# A minibinder against a Cry22Aa Ig-like domain protein

The target was a pesticidal crystal protein Cry22Aa Ig-like domain-containing protein from Zunongwangia, possibly a single domain of it.

Target: MATATLFNSCSPEDPITSEVTYYPELNLLGDATVLVEQGTSFDDPGIEAIIQGESVEYETNGNVDTAIPGMYSLSYSVENEDGFAATVDRTIYVYENNGSIAGFWYGSSGNGSEFPVLITSTADPNVFNITDVLVGHYEYGVNYGPNYAVPSTITVNGDNISSPGGSNAFGVWTVDAPSISADKTTMNWGATLASQSFSLSGLRLDKVTP

Starting minibinder, 73 residues: MEELYPAKVSVDGENDLIPLTEEPFEEIEEEGKYEVDLMVNGEKRKFYVIEKDGKLFLQRVDDPETLYEMTLN

Here is the predicted structure of the unmutated complex.
């Protein structure tokens, strides 16, 4: 017994001895977007990084200072033997929770989609920074990026709010007829780009109360 | 530094702005297709920017025969 049929021996030194390039697989553990109350702890869940079915180490870049409200980014990267790097990111919003309008909000410009908007305190207790008076419509809704946000302020005077508007890559925007609910958890306004005779209506923010 | 020119368009009764490069005809010529996204009915949708008879249009990805003329200015 032993029919040994040796199939052709291919040269093991084939001049095109290509080694297959195995790209890293990077999977976030936990949520891609994390909300952290100012002054509380944040434990980075990290990622799972896999090459050829085996866990590999990864590098984390960035840091989160939970004492300072703001948007933070962590970037996780792996470089394979061929110098190909893969990355994945996590976004962390450190938000205030102090009974004012400062905090994390979801913006909406229409039906269904919601976008992150952060409102933070200033030295003036009646004046707040807002990341985007267009509530994410261009930055996130159509992914035109941060150059299409309109950073500004909101001034609170009792039951009234106002904003001077601001600029993005399209030009100068005003904030129209801004209003706030009595419990300060909902805001509504319009925005006008006068240079193009164009307005967005029905911009809405809903405060997130985690 | 890239200069952007807002274009106005109406899609399904909704008006919005689209950023165009300073040289949109040149970019179409070089890339073959020039993509933009637009919010329609609360959803992000992809369009191609195309040239036809010296004018720019948005072309639906899911229905290439549907064109929306863009207004520059």
């Amino acid at each position: 017994m032993a029919t040994a049929t040796l199939f052709n021996s291919c040269s093991p030194e084939d001049p095109i001895t290509s080694e297959v390039t195995y790209y890293p697989e990077l999977n976030l553990l936990g949520d891609a977007t994390v909300l952290v109350e100012q002054g509380t702890s944040f434990d980075d869940p990290g990622i799972e990084a896999i090459i050829q079915g085996e866990s590999v180490e990864y590098e984390t870049n960035g840091n989160v200072d939970t004492a300072i409200p703001g948007m933070y980014s962590l970037s996780y990267s792996v470089e394979n033997e061929d110098g190909f790097a893969a990355t994945v990111d996590r976004t962390i919003y450190v938000y205030e929770n102090n009974g004012s309008i400062a905090g994390f909000w979801y913006g909406s410009s229409g039906n269904g989609s919601e976008f992150p908007v952060l409102i933070t305190s200033t030295a003036d207790p009646n004046v707040f920074n807002i990341t985007d008076v267009l509530v994410g419509h261009y930055e996130y809704g159509v992914n035109y990026g941060p150059n299409y946000a309109v950073p500004s302020t909101i001034t609170v005077n009792g039951d009234n709010i106002s904003s001077p508007g601001g600029s993005n890559a399209f030009g100068v925007w005003t904030v129209d007829a801004p209003s706030i609910s009595a419990d300060k958890t909902t805001m509504n306004w319009g925005a006008t780009l006068a240079s193009q005779s164009f307005s967005l209506s029905g911009l809405r923010l809903d405060k997130v109360t985690p | 530094m890239e200069e952007l020119y807002p274009a106005k368009v109406s899609v399904d009764g909704e008006n919005d702005l689209i950023p165009l490069t300073e040289e949109p005809f040149e970019e179409i010529e070089e890339e073959g297709k020039y993509e933009v996204d637009l919010m329609v009915n609360g959803e992000k949708r992809k369009f191609y920017v195309i040239e036809k008879d010296g004018k720019l249009f948005l072309q639906r990805v899911d229905d290439p025969e549907t064109l929306y003329e863009m207004t520059l200015n």

The binder presented mainly its strands to the target. Its L17 lay against target F170, W173 and F198, with binder P6 and P19 on the same aromatic patch. Binder D16 hydrogen-bonded to target H137 and Y138, while binder D37, M39 and K44 lined the target's H137–Y144 stretch. All structures and binding outcomes here are computer predictions, not measurements.

## 1. L17Y

The L17Y change seemed to hurt predicted binding badly. Leucine in the second strand had nestled among target F170, W173 and F198; with tyrosine, no reliable binding arrangement emerged. A rigid ring with a polar tip probably fitted this hydrophobic site poorly.

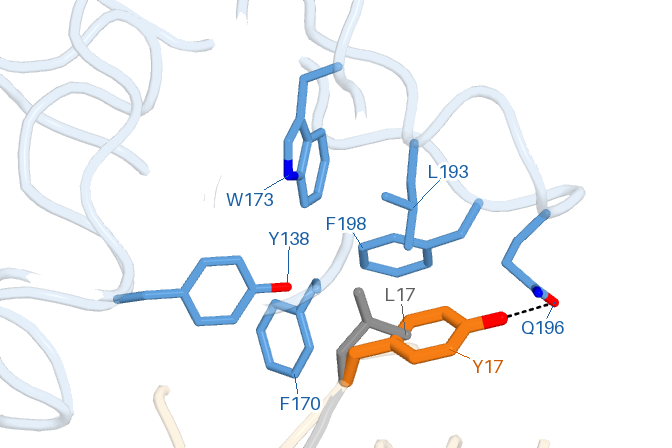
L17Y near target F170, W173 and F198, with the old side chain gray, the new one orange and target residues blue. Only one of the repeated predictions is pictured each time, with dashes for its possible hydrogen bonds; the text follows the consensus of the predictions, so the two can differ.

## 2. K44R

Introduced into the binder, K44R improved the predicted affinity. Lysine in the fourth strand had only rested on target V142. Arginine kept that contact, reached N143 and hydrogen-bonded to the backbone of Y140 and G141, as suits a guanidinium group with several donors. The mutation was carried forward.

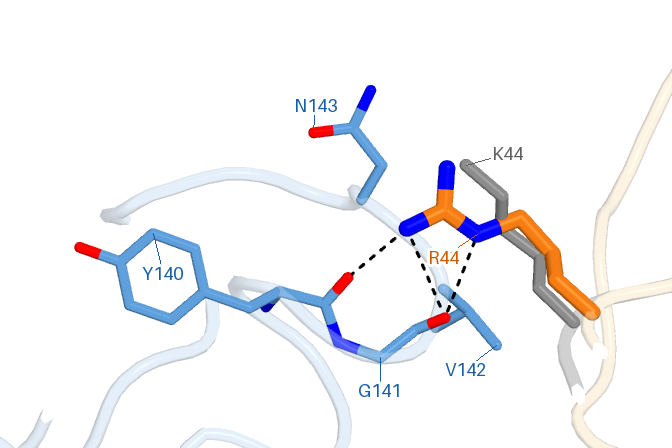
K44R beside target Y140, G141, V142 and N143.

## 3. L17Q

In the presence of L17Q, modelled binding appeared greatly diminished. Leucine's contacts with target Y138, F170, W173 and F198 gave way to an uncertain placement. Glutamine is close to leucine in size, suggesting that its polar amide was the difficulty.

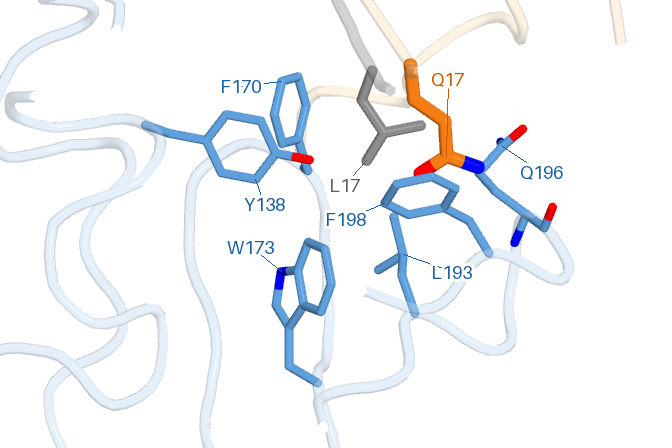
L17Q overlaid on the earlier complex, near target Y138, F170, W173 and F198.

## 4. N15E + N73D

Predicted effect on affinity, N15E + N73D: beneficial. In the second strand, the longer E15 lay against target F198, which asparagine had only grazed. At the binder's C-terminus, D73 gave up asparagine's hydrogen bond to target Q196. Both mutations were kept, though their contributions could not be separated.

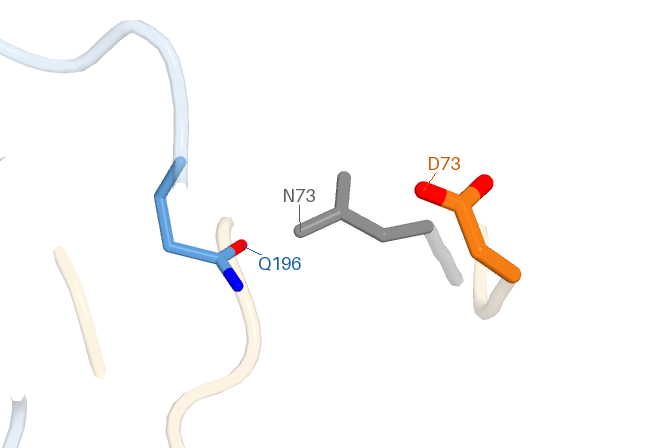
N73D with target Q196.

## 5. M39L + R44K

Together, M39L + R44K seemed to do little to predicted binding. In the third strand, leucine retained methionine's contacts with target G141 and V142 but not H137. Lysine lost arginine's backbone hydrogen bonds, so those were apparently dispensable here. Neither mutation was adopted.

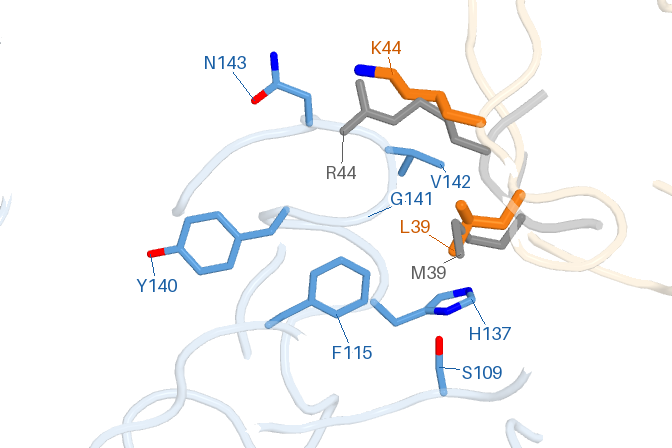
M39L + R44K near target H137, Y140, G141 and V142.

## 6. L38V

With L38V, the computed affinity was essentially conserved. Leucine in the third strand had only brushed target V142; valine brushed V142 and Y144, and binder V36 settled against Y144. So peripheral a position could apparently take either aliphatic residue. Leucine stayed.

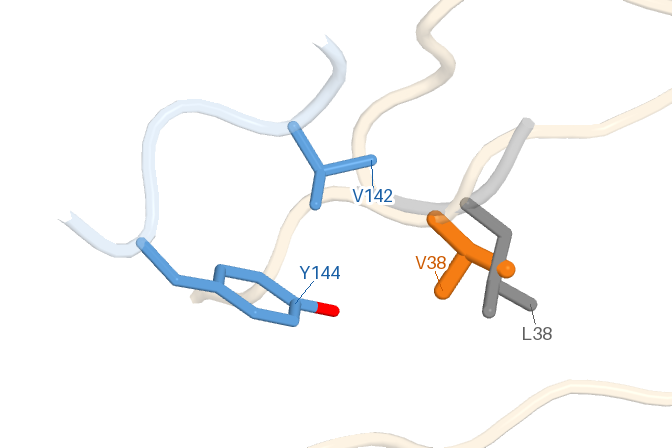
L38V beside target V142 and Y144.

## 7. L17F + I18T

With L17F + I18T present, predicted binding fell sharply, and the complex could not be modelled reliably. L17 had sat in the target's aromatic patch, while I18 had merely skimmed target Y144 and F170. An ill-fitting ring would echo L17Y, but threonine might also have been responsible.

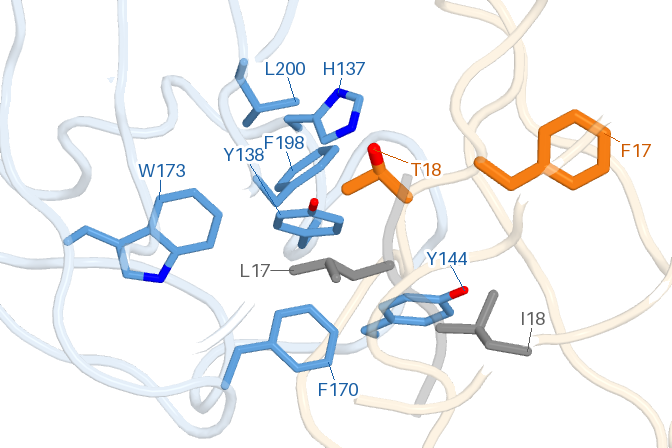
L17F + I18T overlaid on the earlier complex, near target Y144, F170, W173 and F198.

## 8. L4V

The expected effect of L4V on affinity was beneficial. Leucine in the N-terminal loop had made only glancing contact with target Y148, whereas valine lay against A169 and F170. The compact side chain probably seated this loop better. Binder V36 also gained target Y144, while binder K8 and L17 lost their contacts with F198 and Y138, respectively. V4 was carried forward.

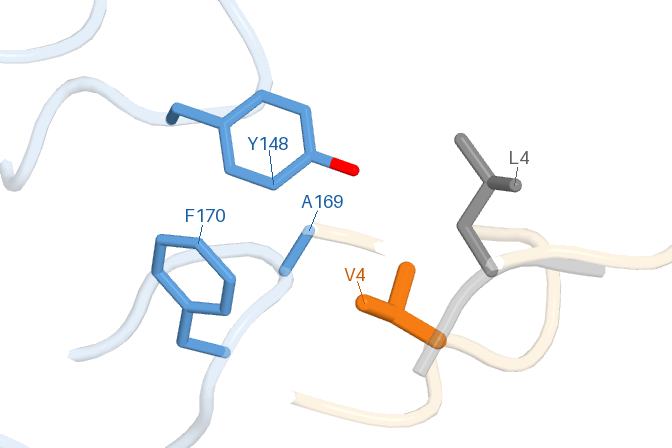
L4V with target Y148, A169 and F170.

## 9. D16M

The D16M change was predicted to hurt severely. Aspartate in the second strand had hydrogen-bonded to target H137 and Y138. Methionine, lacking a carboxylate, made neither bond and only grazed F198. The binder shifted, and its V36 and D37 lost their hold on target V142 and Y144, suggesting that D16 anchored the whole arrangement.

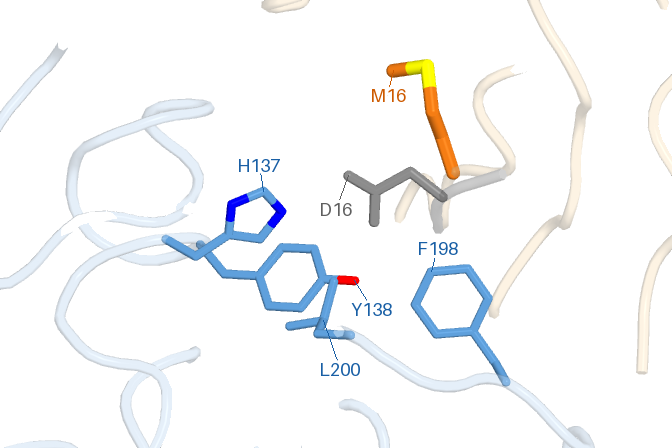
D16M near target H137, Y138 and F198.

## 10. I18V + D37P

Introduced together, I18V + D37P compromised the predicted affinity. Valine, like isoleucine, scarcely met target Y144 and F170. Proline in the third strand preserved aspartate's contact with target V142 and the backbone hydrogen bond to Y144, and added packing against Y144. These contacts did not explain the decline, and the pair was dropped.

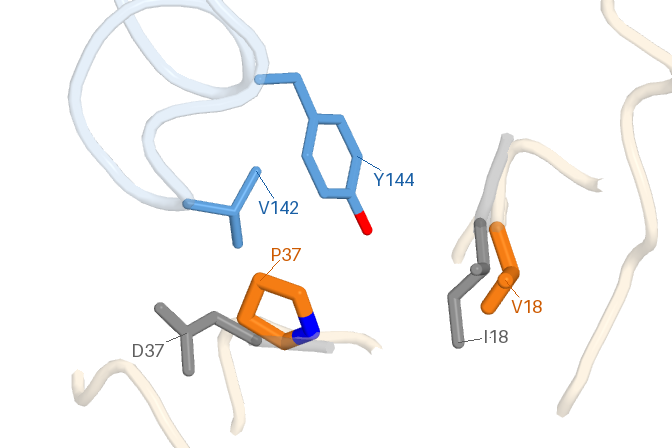
I18V + D37P beside target V142 and Y144.

## 11. D16M + M39L

In the presence of D16M + M39L, modelled binding appeared far weaker. D16 had bonded to target H137 and Y138, and M39 had covered H137, G141 and V142; the mutant had no dependable placement. Since D16M alone had been very damaging, loss of the carboxylate was the likely cause.

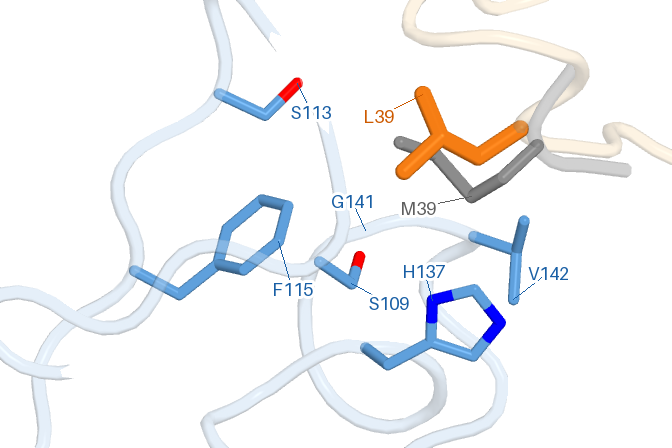
M39L overlaid on the earlier complex, near target H137, G141 and V142.

## 12. I18V

Predicted effect on affinity, I18V alone: detrimental. Both residues made only marginal contact with target Y144 and F170, and binder K8 even regained F198, so the contacts offered no explanation. Still, the missing methyl group could have accounted for the decline of mutant 10. Isoleucine was retained.

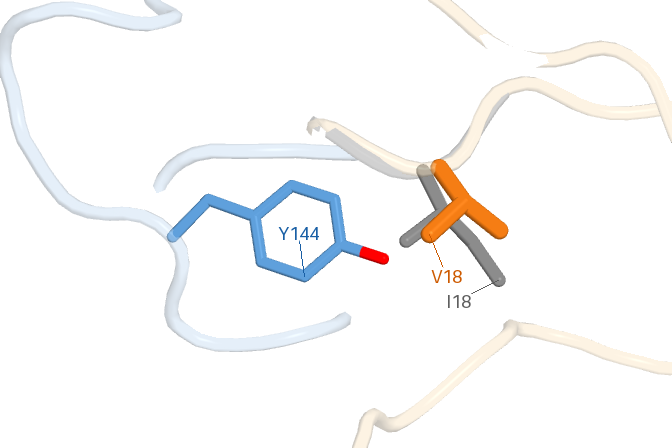
I18V beside target Y144.

## 13. P24H + D37P

The P24H + D37P pair seemed to help predicted binding. Position 24, in the binder's first helix, had no lasting target contact before or after. P37 again added packing against target Y144 while keeping the backbone hydrogen bond, and binder K8 regained target F198. Proline rings often sit well against aromatics, but neither mutation was tested alone. Both entered the best design so far.

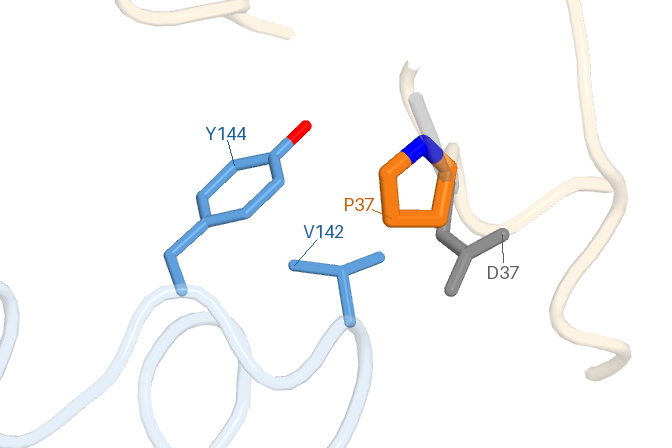
D37P beside target V142 and Y144.

## 14. R44K

On its own, R44K left the computed affinity about the same. Lysine still rested on target V142 but lost the hydrogen bonds to the Y140 and G141 backbone. Arginine stayed, although its advantage in mutant 2 evidently depended on context or was less robust than it had looked.

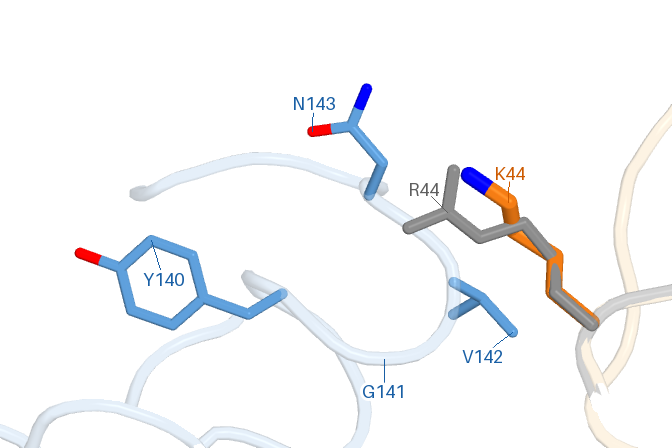
R44K near target Y140, G141, V142 and N143.

## 15. R44H

With R44H, predicted binding appeared diminished. Like lysine, histidine kept target V142 and lost the backbone bonds, so that loss alone was an unlikely cause. Binder V36, P37 and M39 also lost contacts with target Y144, V142 and H137, respectively, despite gains by binder L17 and D73. A shorter, stiffer, mostly neutral side chain may have supported this flank less well. Arginine was retained.

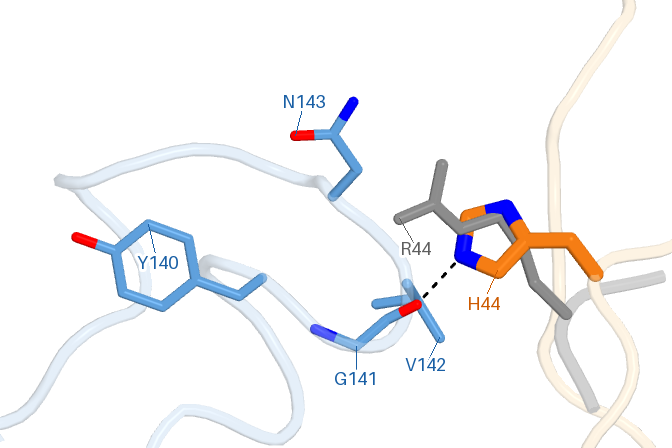
R44H near target Y140, G141, V142 and N143.

## 16. E15K + L17K

The expected effect of E15K + L17K on affinity was strongly detrimental. K15 lay on target F198 as glutamate had. K17 kept target F170 and F198 but left W173 and hydrogen-bonded to Q196. Binder V4 lost target A169 and F170, and binder K8 lost its bond to the Q196 backbone. A charge in the aromatic patch was a plausible cause, though the charge reversal at position 15 could have contributed.

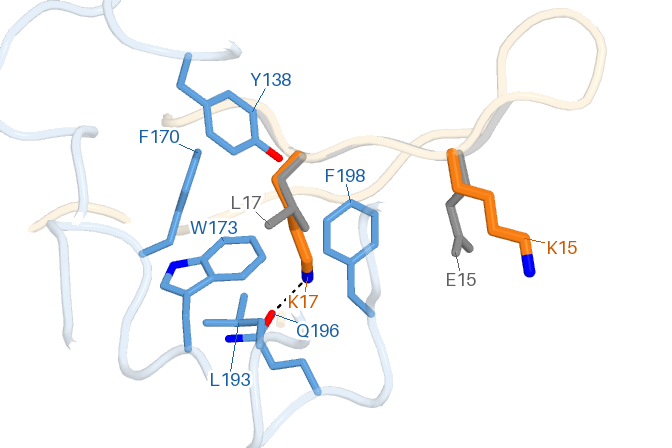
E15K + L17K near target F170, W173, Q196 and F198.

## What the target asks of a binder

The best design was mutant 13, carrying L4V + N15E + P24H + D37P + K44R + N73D. It was predicted to bind far better than the starting design, through a confidently modelled interface.

Final sequence: MEEVYPAKVSVDGEEDLIPLTEEHFEEIEEEGKYEVPLMVNGERRKFYVIEKDGKLFLQRVDDPETLYEMTLD

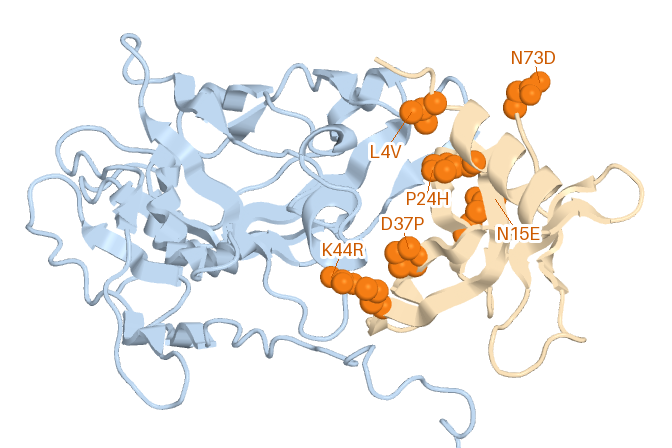
The final complex, with the target pale blue, the binder pale orange and side chains that differ from the start as orange spheres.

The predictions favored two neighboring binder anchors: leucine at 17, against target F170, W173 and F198, and aspartate at 16, hydrogen-bonded to target H137 and Y138. Every mutant with an aromatic, polar or charged replacement at 17, or methionine at 16, fared far worse.

Around these anchors, the predictions favored a compact valine at binder position 4, against target A169 and F170, and isoleucine over valine at 18. Position 44, beside target V142, suited a long, positively charged arginine or lysine rather than histidine. E15 on target F198 and P37 on target Y144 belonged to favorable pairs, without individual proof. Positions 38 and 39 appeared to tolerate conservative hydrophobic swaps, while binder P6, K8 and P19 contributed contacts but were never varied.